The target is an SRPBCC domain-containing protein from Actinomycetota, and the sequence used here may be just one domain of it. The binder is a nanobody.

Target sequence: MAGSTGRNNDIISLRIVTQFPAEAARIFSIIGDGGQWPETLDPRILKRNPNSRVIAALADFSRPEFTIEPNTEGCEVTLLHDLIQNDEDRNEYQKLWSAWFKTINKRVTV

Starting nanobody sequence: EVQLVESGGGLVQAGGSLRLSCVASGITVSDDDFAWYRQPPGNERDWVATIFSTLTRYADSVKGRFTVSRDNAKNTLYLQMNSLEPEDTATYYCWDFEDRIWGQGTLVTVSS

Modelled complex:
């Protein structure tokens, strides 16, 4: 495996927390549908808990997990993306997820 | 309380086999995702294998030699280790993605 030999004690991961001005169900309808994810990912959805949680495996076998928590301003989404193979991929995922969350935000704040 | 308890480690000759067990309590093995890691003496933990639902993946260094599986009736994960090499010497841990906990580990020593 190309990458850091030290990553195994510290799972290479990223965490993004984003507030959306939309109800949890609306955000879940987007995130829970693998066909709406960024085109390059092609996720295998492992688990859906309605309106609250989506877990997937990507082609590189990394594991994005979205947790959706309603609050008074809409909902807060936490992405915890585990088992990323190396820091370069983590940086690319950071960019990709951030761009996708901006797209979702535009979509839900008409 | 969620617990993971590894067992099955021991001393084995190079080329031999061992099966490690990870018995879970407080969670249902069929409902969660798990990984096996190992920590060689004096080194950091290395990823060994992952089992997501029915999908499995292995580190390059163990592909073809190690197999991870579930026994849902016993609420247990297994790591079958074949063709063991001295480099496989480590304390082996199972890890639960949902609760983000480790077991206590089981020591495997492979003699040449």
């Amino acid at each position: 495996m190309a990458g850091s030999t030290g990553r195994n004690n510290d799972i290479i991961s990223l965490r993004i927390v984003t507030q959306f001005p939309a109800e949890a169900a609306r955000i879940f309808s987007i995130i829970g549908d693998g066909g709406q994810w960024p085109e390059t990912l092609d996720p295998r959805i492992l688990k859906r808990n309605p309106n609250s949680r989506v877990i997937a495996a990507l082609a590189d076998f990394s594991r994005p997990e979205f947790t959706i928590e309603p609050n008074t301003e809409g909902c807060e989404v936490t992405l915890l993306h585990d088992l990323i193979q190396n820091d370069e991929d983590r940086n690319e995922y950071q960019k990709l997820w951030s761009a996708w969350f901006k797209t979702i935000n535009k979509r839900v704040t008409v | 309380e969620v617990q993971l308890v590894e067992s099955g480690g021991g001393l084995v000759q190079a080329g031999g086999s061992l099966r490690l067990s990870c018995v879970a309590s407080g969670i249902t093995v069929s409902d969660d995702d798990f990984a096996w890691y190992r920590q060689p003496p004096g080194n950091e933990r290395d990823w060994v294998a992952t089992i997501f639902s029915t999908l499995t993946r292995y580190a390059d260094s163990v592909k073809g030699r190690f197999t991870v599986s579930r026994d849902n009736a016993k609420n247990t994960l297994y790591l079958q280790m074949n063709s063991l090499e001295p480099e496989d010497t480590a304390t082996y841990y199972c890890w639960d993605f949902e609760d983000r906990i480790w077991g206590q580990g089981t020591l495997v020593t492979v003699s040449s």

The site spans several strands and nearby loops of the target. It mixes nonpolar residues (Ile11, Leu46, Ala57, Phe61, Leu80, Leu83) with basic ones (Arg44, Lys47, Arg53, Arg63) and acidic ones (Asp10, Glu65, Asp82). Residues are numbered sequentially along each chain, without an antibody numbering scheme. All structures and binding changes described here come from computation, and none has been observed experimentally. Each trial is compared with the baseline, the best design up to that point.

What does Arg57→Tyr/Trp95→Tyr do to the starting nanobody? Its Arg57, in CDR2, lies against the target's Phe61, while Trp95, in CDR3, only grazes the target's Ile11. The pair is strongly favored by the calculation and becomes the baseline. Tyr57 keeps the contact with Phe61, Tyr95 packs against Leu83, and the whole pose shifts. The binder's Trp47 now reaches Phe61, Phe52 exchanges Arg63 for Arg44, and Phe97 gains Leu46, while Asp33 loses its salt bridge to Arg63 and Tyr37 leaves Ile11. Better nonpolar packing may explain the gain, but neither substitution can be credited alone.

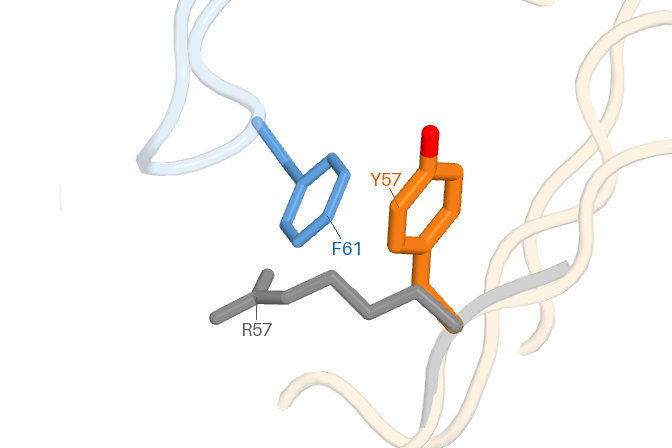
Arg57→Tyr beside the target's Phe61, with the old binder laid onto the new pose; close-ups show the old side chain in gray, the new one in orange and target residues in blue. Throughout, dashed lines are the polar contacts of just the one model drawn; the text goes by what most predictions agree on, which may be fewer bonds.

How does Ser53→Ala/Tyr95→Lys fare? The binder's Ser53, in CDR2, is at the fringe of the target's Arg44, and Tyr95 rests on Leu83. Predicted affinity is far lower, and the variant has no reliable pose. Lysine replaces a ring on a nonpolar patch with a positive charge, in a site already rich in them. That makes it the likelier cause, although the two substitutions are not separated.

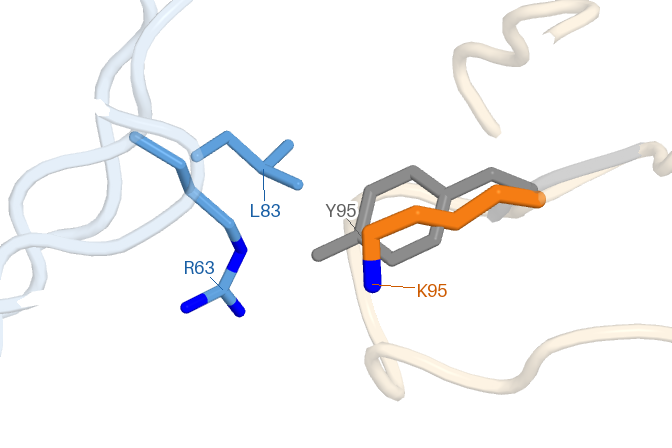
Tyr95→Lys near the target's Arg63 and Leu83, with the variant laid onto the earlier pose.

What happens with Phe52→Gln? This CDR2 phenylalanine sits among the target's Arg44, Leu46, Ala57 and Phe61. The variant is predicted to bind much more weakly. Gln52 still meets Arg44 and Phe61 but loses Leu46 and Ala57, which suggests that a flexible polar amide cannot cover this largely nonpolar surface as the ring does.

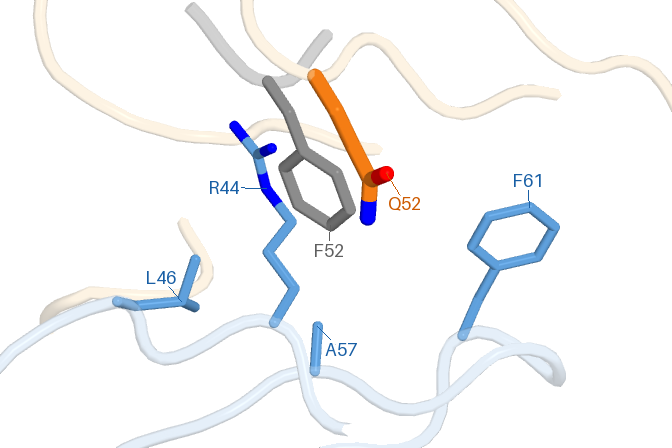
Phe52→Gln among the target's Arg44, Leu46, Ala57 and Phe61.

What about Tyr95→His/Glu98→Arg, both in CDR3? Tyr95 contacts the target's Leu83, while Glu98 lies along Leu46 and Lys47 and has a backbone hydrogen bond with Arg63. The calculation heavily disfavors the pair. His95 keeps Leu83 and adds packing and a hydrogen bond with Arg63, but Arg98 only brushes Leu46, Lys47, Arg53 and Ile55. Reversing the charge beside the target's Lys47 and Arg53 plausibly costs more than the new contacts return, though the histidine may share the blame.

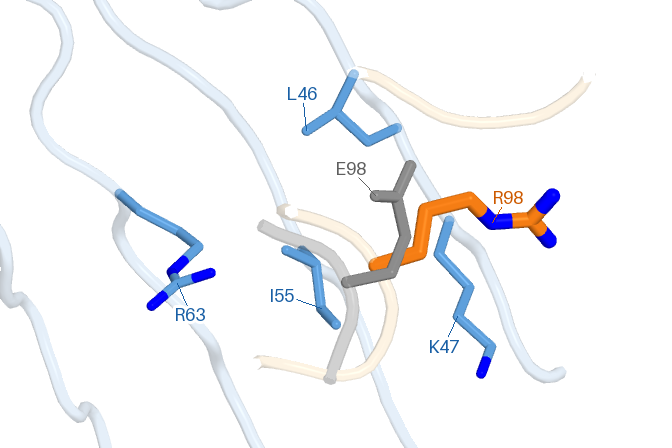
Glu98→Arg near the target's Leu46, Lys47, Ile55 and Arg63.

Where does Leu55→Glu/Tyr57→Phe lead? In the binder's CDR2, Leu55 makes glancing contact with the target's Arg44, and Tyr57 leans on Phe61. Predicted affinity drops sharply, and the model cannot place the binder with confidence. One substitution adds a charge and the other removes a hydroxyl. The baseline's contacts do not explain so large a loss, and this trial alone cannot assign it to either.

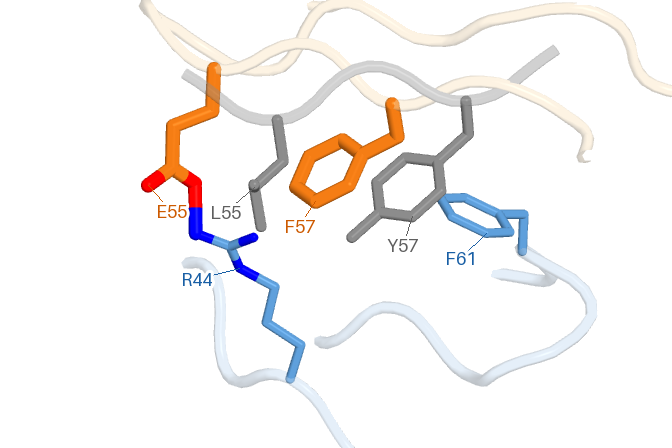
Leu55→Glu/Tyr57→Phe beside the target's Arg44 and Phe61.

What is the effect of Asp33→Tyr/Phe52→Lys? Asp33, in CDR1, touches the target's Leu46, next to where Phe52 covers Arg44, Leu46, Ala57 and Phe61. This variant is strongly disfavored by the calculation, and no dependable pose emerges. Lysine would bring a positive charge onto nonpolar residues and close to Arg44, a likely problem given the glutamine result. A bulky Tyr33 could also crowd the same area.

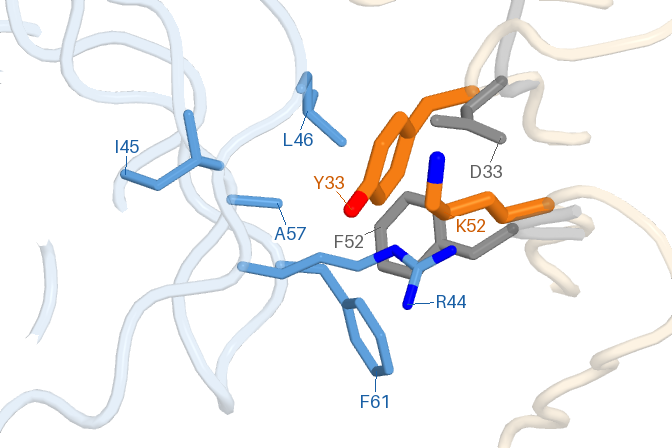
Asp33→Tyr/Phe52→Lys near the target's Arg44, Leu46, Ala57 and Phe61, with the variant laid onto the earlier pose.

How does the design respond to Tyr57→Ser? The tyrosine's ring lies on the target's Phe61. Binding is predicted to be far weaker, with the placement of the nanobody left uncertain. Serine has a hydroxyl but neither the ring nor the reach of tyrosine, so it probably leaves part of Phe61 uncovered. With no other substitution present, this trial shows that position 57 matters in its own right.

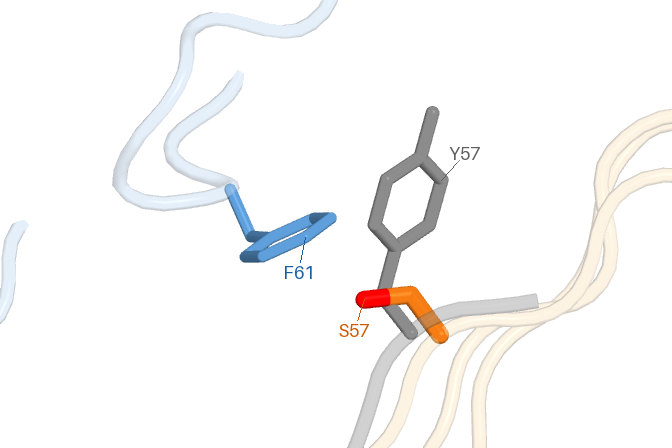
Tyr57→Ser beside the target's Phe61.

What follows from Arg100→Tyr? This CDR3 arginine forms salt bridges with the target's Glu65 and Asp82 and packs against Leu80 and Arg63, despite sharing the latter's charge. Predicted affinity is much lower. Tyr100 contacts Arg63, Leu80 and Asp82, but the salt bridges are gone. The attraction to the acidic residues seems to be worth more than a ring's packing and the relief of repulsion from Arg63.

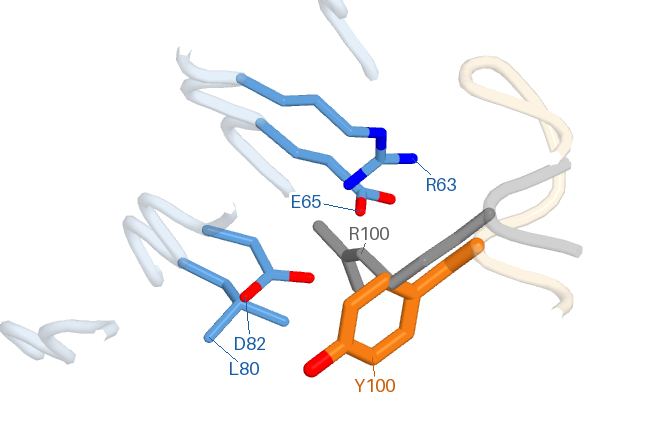
Arg100→Tyr among the target's Arg63, Glu65, Leu80 and Asp82.

What does Leu55→Phe bring? The binder's leucine just reaches the target's Arg44. Predicted affinity is essentially unchanged, and the baseline keeps leucine. Phe55 touches Arg44 just as lightly, while elsewhere Glu98 picks up a backbone hydrogen bond with the target's Arg53. Extra nonpolar bulk apparently finds little to cover at this edge of the interface.

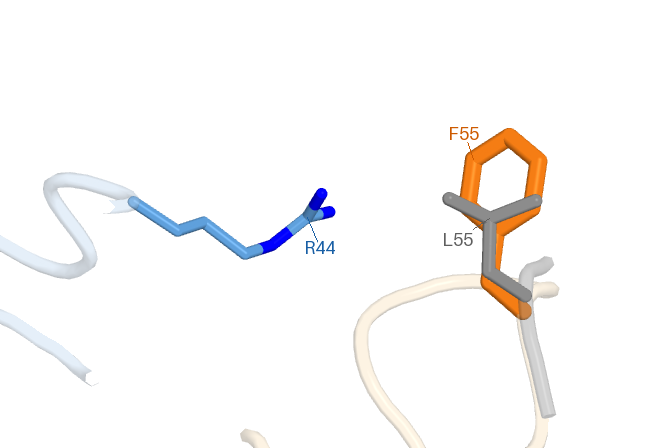
Leu55→Phe beside the target's Arg44.

How does Phe52→Tyr/Phe97→Gly turn out? Phe52 occupies the surface formed by the target's Arg44, Leu46, Ala57 and Phe61. Phe97, in CDR3, packs against Leu46, Arg63 and Leu83 and has a backbone hydrogen bond with Arg63. The variant is predicted to bind far more weakly and yields no trustworthy pose. Glycine removes a central side chain and makes the loop more flexible, which could be enough to explain the loss. The effect of the hydroxyl at 52 remains unknown.

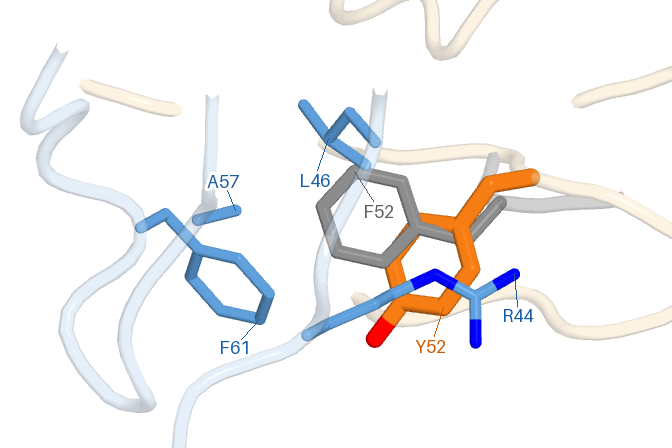
Phe52→Tyr among the target's Arg44, Leu46, Ala57 and Phe61, with the variant laid onto the earlier pose.

What does Leu55→Glu do by itself? The leucine, as before, has only a light touch on the target's Arg44. The variant is predicted to bind more tightly and becomes the baseline. Glu55 forms a salt bridge with Arg44, and the binder's Tyr57 now hydrogen-bonds to the same arginine. Glu98 gains a backbone hydrogen bond with Arg53 while losing its contacts with Leu46, Lys47 and Arg63. Complementary charge appears to achieve what bulk does not. The result also points to Tyr57→Phe as the costly part of the earlier pair, perhaps because phenylalanine lacks the hydroxyl that can engage Arg44.

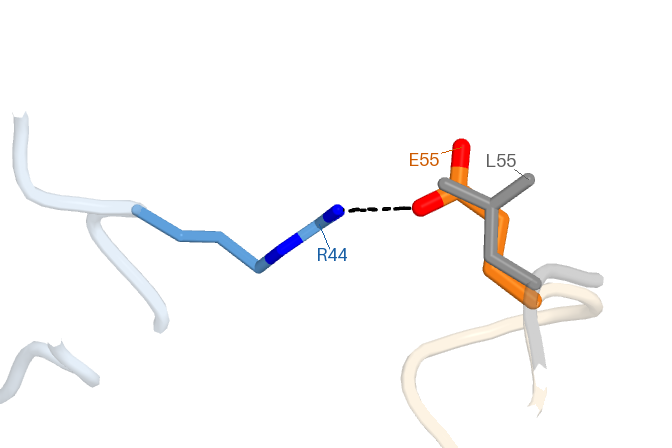
Leu55→Glu beside the target's Arg44.

What comes of Phe97→Tyr? The binder's ring lies against the target's Leu46, Arg63 and Leu83, with a backbone hydrogen bond to Arg63. Predicted affinity is higher, and the substitution joins the baseline. Tyr97 preserves those contacts, adds packing with Ala57 and hydrogen-bonds to the backbone of Phe61, while Glu98 regains Lys47. Burying a hydroxyl is usually costly unless it finds a partner, and here the target's backbone appears to supply one.

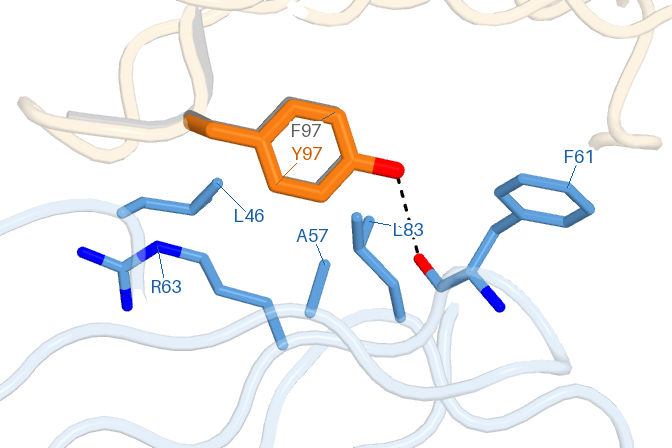
Phe97→Tyr among the target's Leu46, Ala57, Phe61, Arg63 and Leu83.

What is the result of Phe52→Lys/Tyr97→Thr? Both rings contact the target's Leu46 and Ala57. Phe52 also meets Arg44 and Phe61, while Tyr97 packs against Arg63 and Leu83 and bonds to the Phe61 backbone. The calculation disfavors the pair by a wide margin and gives no convincing pose. Threonine is probably too short to stand in for tyrosine, and lysine again puts a charge on a nonpolar patch, so either could be responsible.

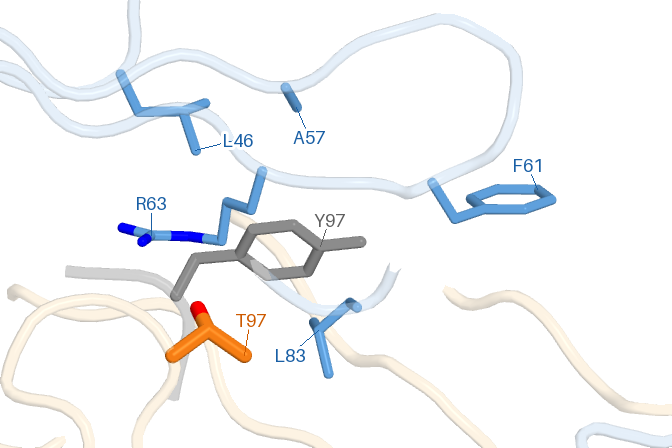
Tyr97→Thr among the target's Leu46, Ala57, Phe61, Arg63 and Leu83.

And Phe52→Leu/Arg100→Thr? Phe52 covers the target's Arg44, Leu46, Ala57 and Phe61, while Arg100 lies against Arg63, Leu80 and Asp82 and has a salt bridge with Asp82. The variant is predicted to bind more weakly, though the drop is less severe than in the other trials at these positions. Leu52 retains Arg44 and Ala57 but loses Leu46 and Phe61. Thr100 gives up Leu80 and Asp82 and hydrogen-bonds to Arg63. That bond and leucine's nonpolar character may cushion the loss, but their shares cannot be told apart.

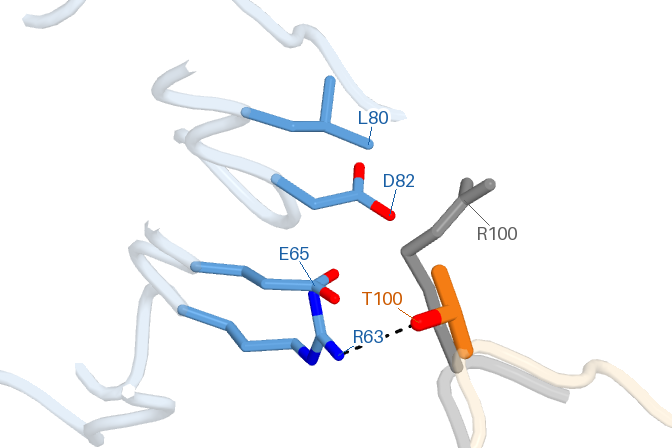
Arg100→Thr near the target's Arg63, Glu65, Leu80 and Asp82.

What happens with Tyr97→Val? The tyrosine spans the target's Leu46, Ala57, Arg63 and Leu83 and reaches the backbone of Phe61. Predicted affinity falls steeply, and the model settles on no firm pose. Valine is nonpolar but short and branched, with no hydroxyl. Since it is the only substitution, the result suggests that position 97 needs the size and shape of a ring as well as nonpolar character.

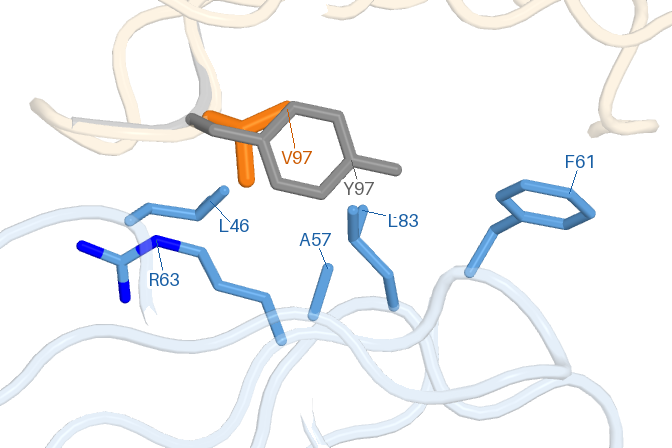
Tyr97→Val among the target's Leu46, Ala57, Phe61, Arg63 and Leu83, with the variant laid onto the earlier pose.

How does Phe52→Tyr/Tyr97→Arg compare? The two original rings share the target's Leu46 and Ala57, with Phe52 on the Arg44 side and Tyr97 against Arg63 and Leu83. Much weaker binding is predicted, and the pose is unresolved. Arginine has length, but it would put a positive charge between leucines and beside the target's Arg63. That is a plausible cause, although Tyr52 is once again not tested alone.

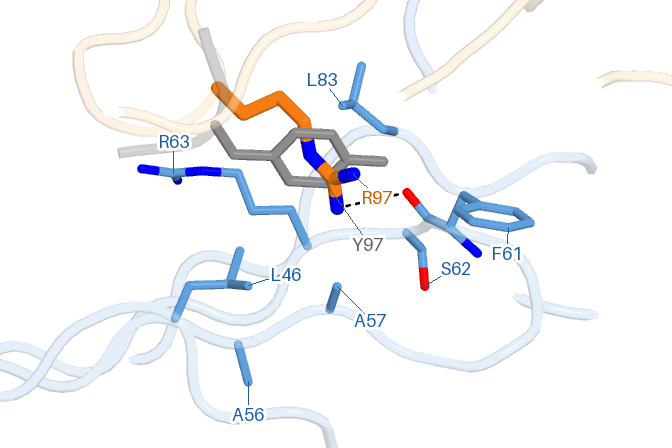
Tyr97→Arg near the target's Leu46, Ala57, Phe61, Arg63 and Leu83.

What does Asp33→Ser do? In the current baseline this CDR1 aspartate only skims the target's Leu46. The calculation finds no appreciable difference, so Asp33 stays. Ser33 packs against Leu46, the binder's Tyr95 gains a hydrogen bond to Asp82, and its Gln39 loses one to Asp10. The charge at 33 seems dispensable, consistent with its salt bridge to Arg63 having disappeared when the pose shifted.

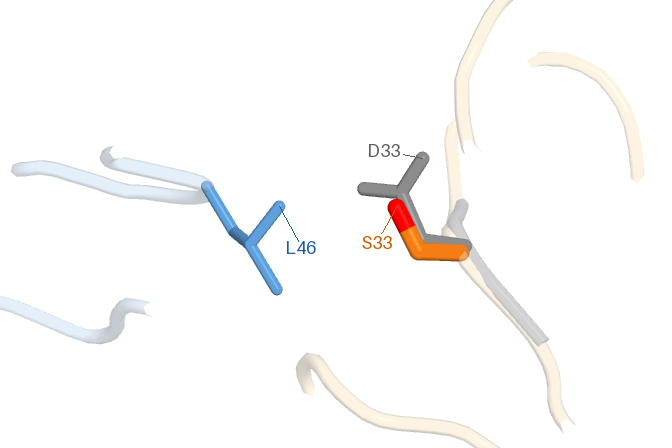
Asp33→Ser beside the target's Leu46.

Where does Thr50→Tyr/Tyr95→Arg leave the design? Thr50, in CDR2, touches the target's Phe61, and Tyr95 lies against Arg63 and Leu83. The pair is heavily disfavored by the calculation, which offers no credible pose. Tyrosine at 50 may overcrowd a Phe61 already surrounded by the binder's Trp47, Phe52 and Tyr57. Arginine at 95 may be repelled by Arg63, echoing the lysine trial, but neither explanation is tested separately.

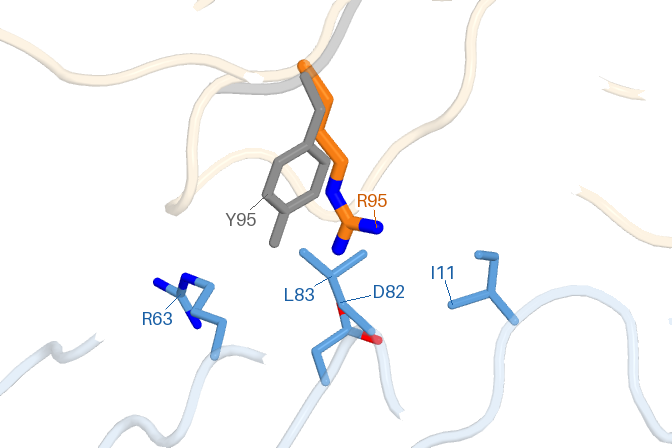
Tyr95→Arg near the target's Ile11, Arg63, Asp82 and Leu83, with the variant laid onto the earlier pose.

What about Glu55→Leu/Tyr57→Arg, which restores the starting residues at both positions? Glu55 has a salt bridge with the target's Arg44, and Tyr57 hydrogen-bonds to Arg44 while resting on Phe61. Predicted affinity is far lower. Leu55 makes no lasting contact, and Arg57 keeps Phe61 but not the hydrogen bond. Elsewhere, the binder's Tyr97 loses Leu83 and its Arg100 gains a salt bridge with Glu65. The likely cost is that Arg44 loses its polar partners and has a like charge nearby instead.

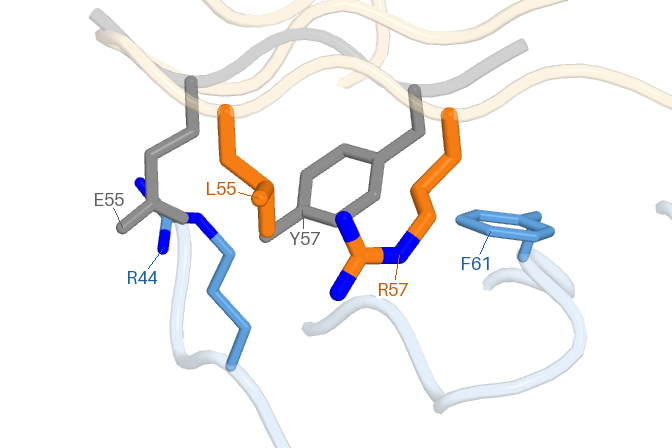
Glu55→Leu/Tyr57→Arg beside the target's Arg44 and Phe61.

The best design overall carries Leu55→Glu/Arg57→Tyr/Trp95→Tyr/Phe97→Tyr. It is predicted to bind far more tightly than the starting nanobody, and its interface is modelled with confidence. The framework takes part too: Trp47 packs against the target's Phe61, Tyr37 against Leu83, and Trp102 against Ile11 and Leu83, while Gln39 and Arg45 hydrogen-bond with Asp10.

Final nanobody sequence: EVQLVESGGGLVQAGGSLRLSCVASGITVSDDDFAWYRQPPGNERDWVATIFSTETYYADSVKGRFTVSRDNAKNTLYLQMNSLEPEDTATYYCYDYEDRIWGQGTLVTVSS

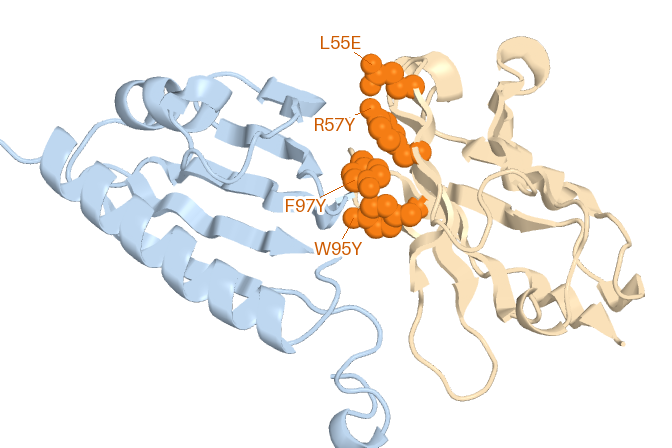
The whole final complex, with the target in pale blue, the binder in pale orange and side chains that differ from the start as orange spheres.

For this target, the predictions favor aromatic side chains over the nonpolar surface of Leu46, Ala57, Phe61 and Leu83. On the binder, that means phenylalanine at 52 and tyrosine at 57 and 97, where the hydroxyls can reach the target's Arg44 and the backbone of Phe61, respectively. Tyrosine at 95, against Arg63 and Leu83, also belongs to the favored set, though it is only ever changed alongside another residue.

Around that core, the predictions favor complementary charges: glutamate at 55 for the target's Arg44, arginine at 100 for Asp82 and, less certainly, glutamate at 98 near Lys47 and Arg53. Position 33 accepts either aspartate or serine, and extra nonpolar bulk at 55 brings no predicted gain. The calculation argues against replacing the rings at 52, 57 and 97 with small or flexible polar side chains. On the evidence of paired substitutions, it also argues against new positive charges at 52, 57, 95, 97 or 98, where they would face an already basic surface.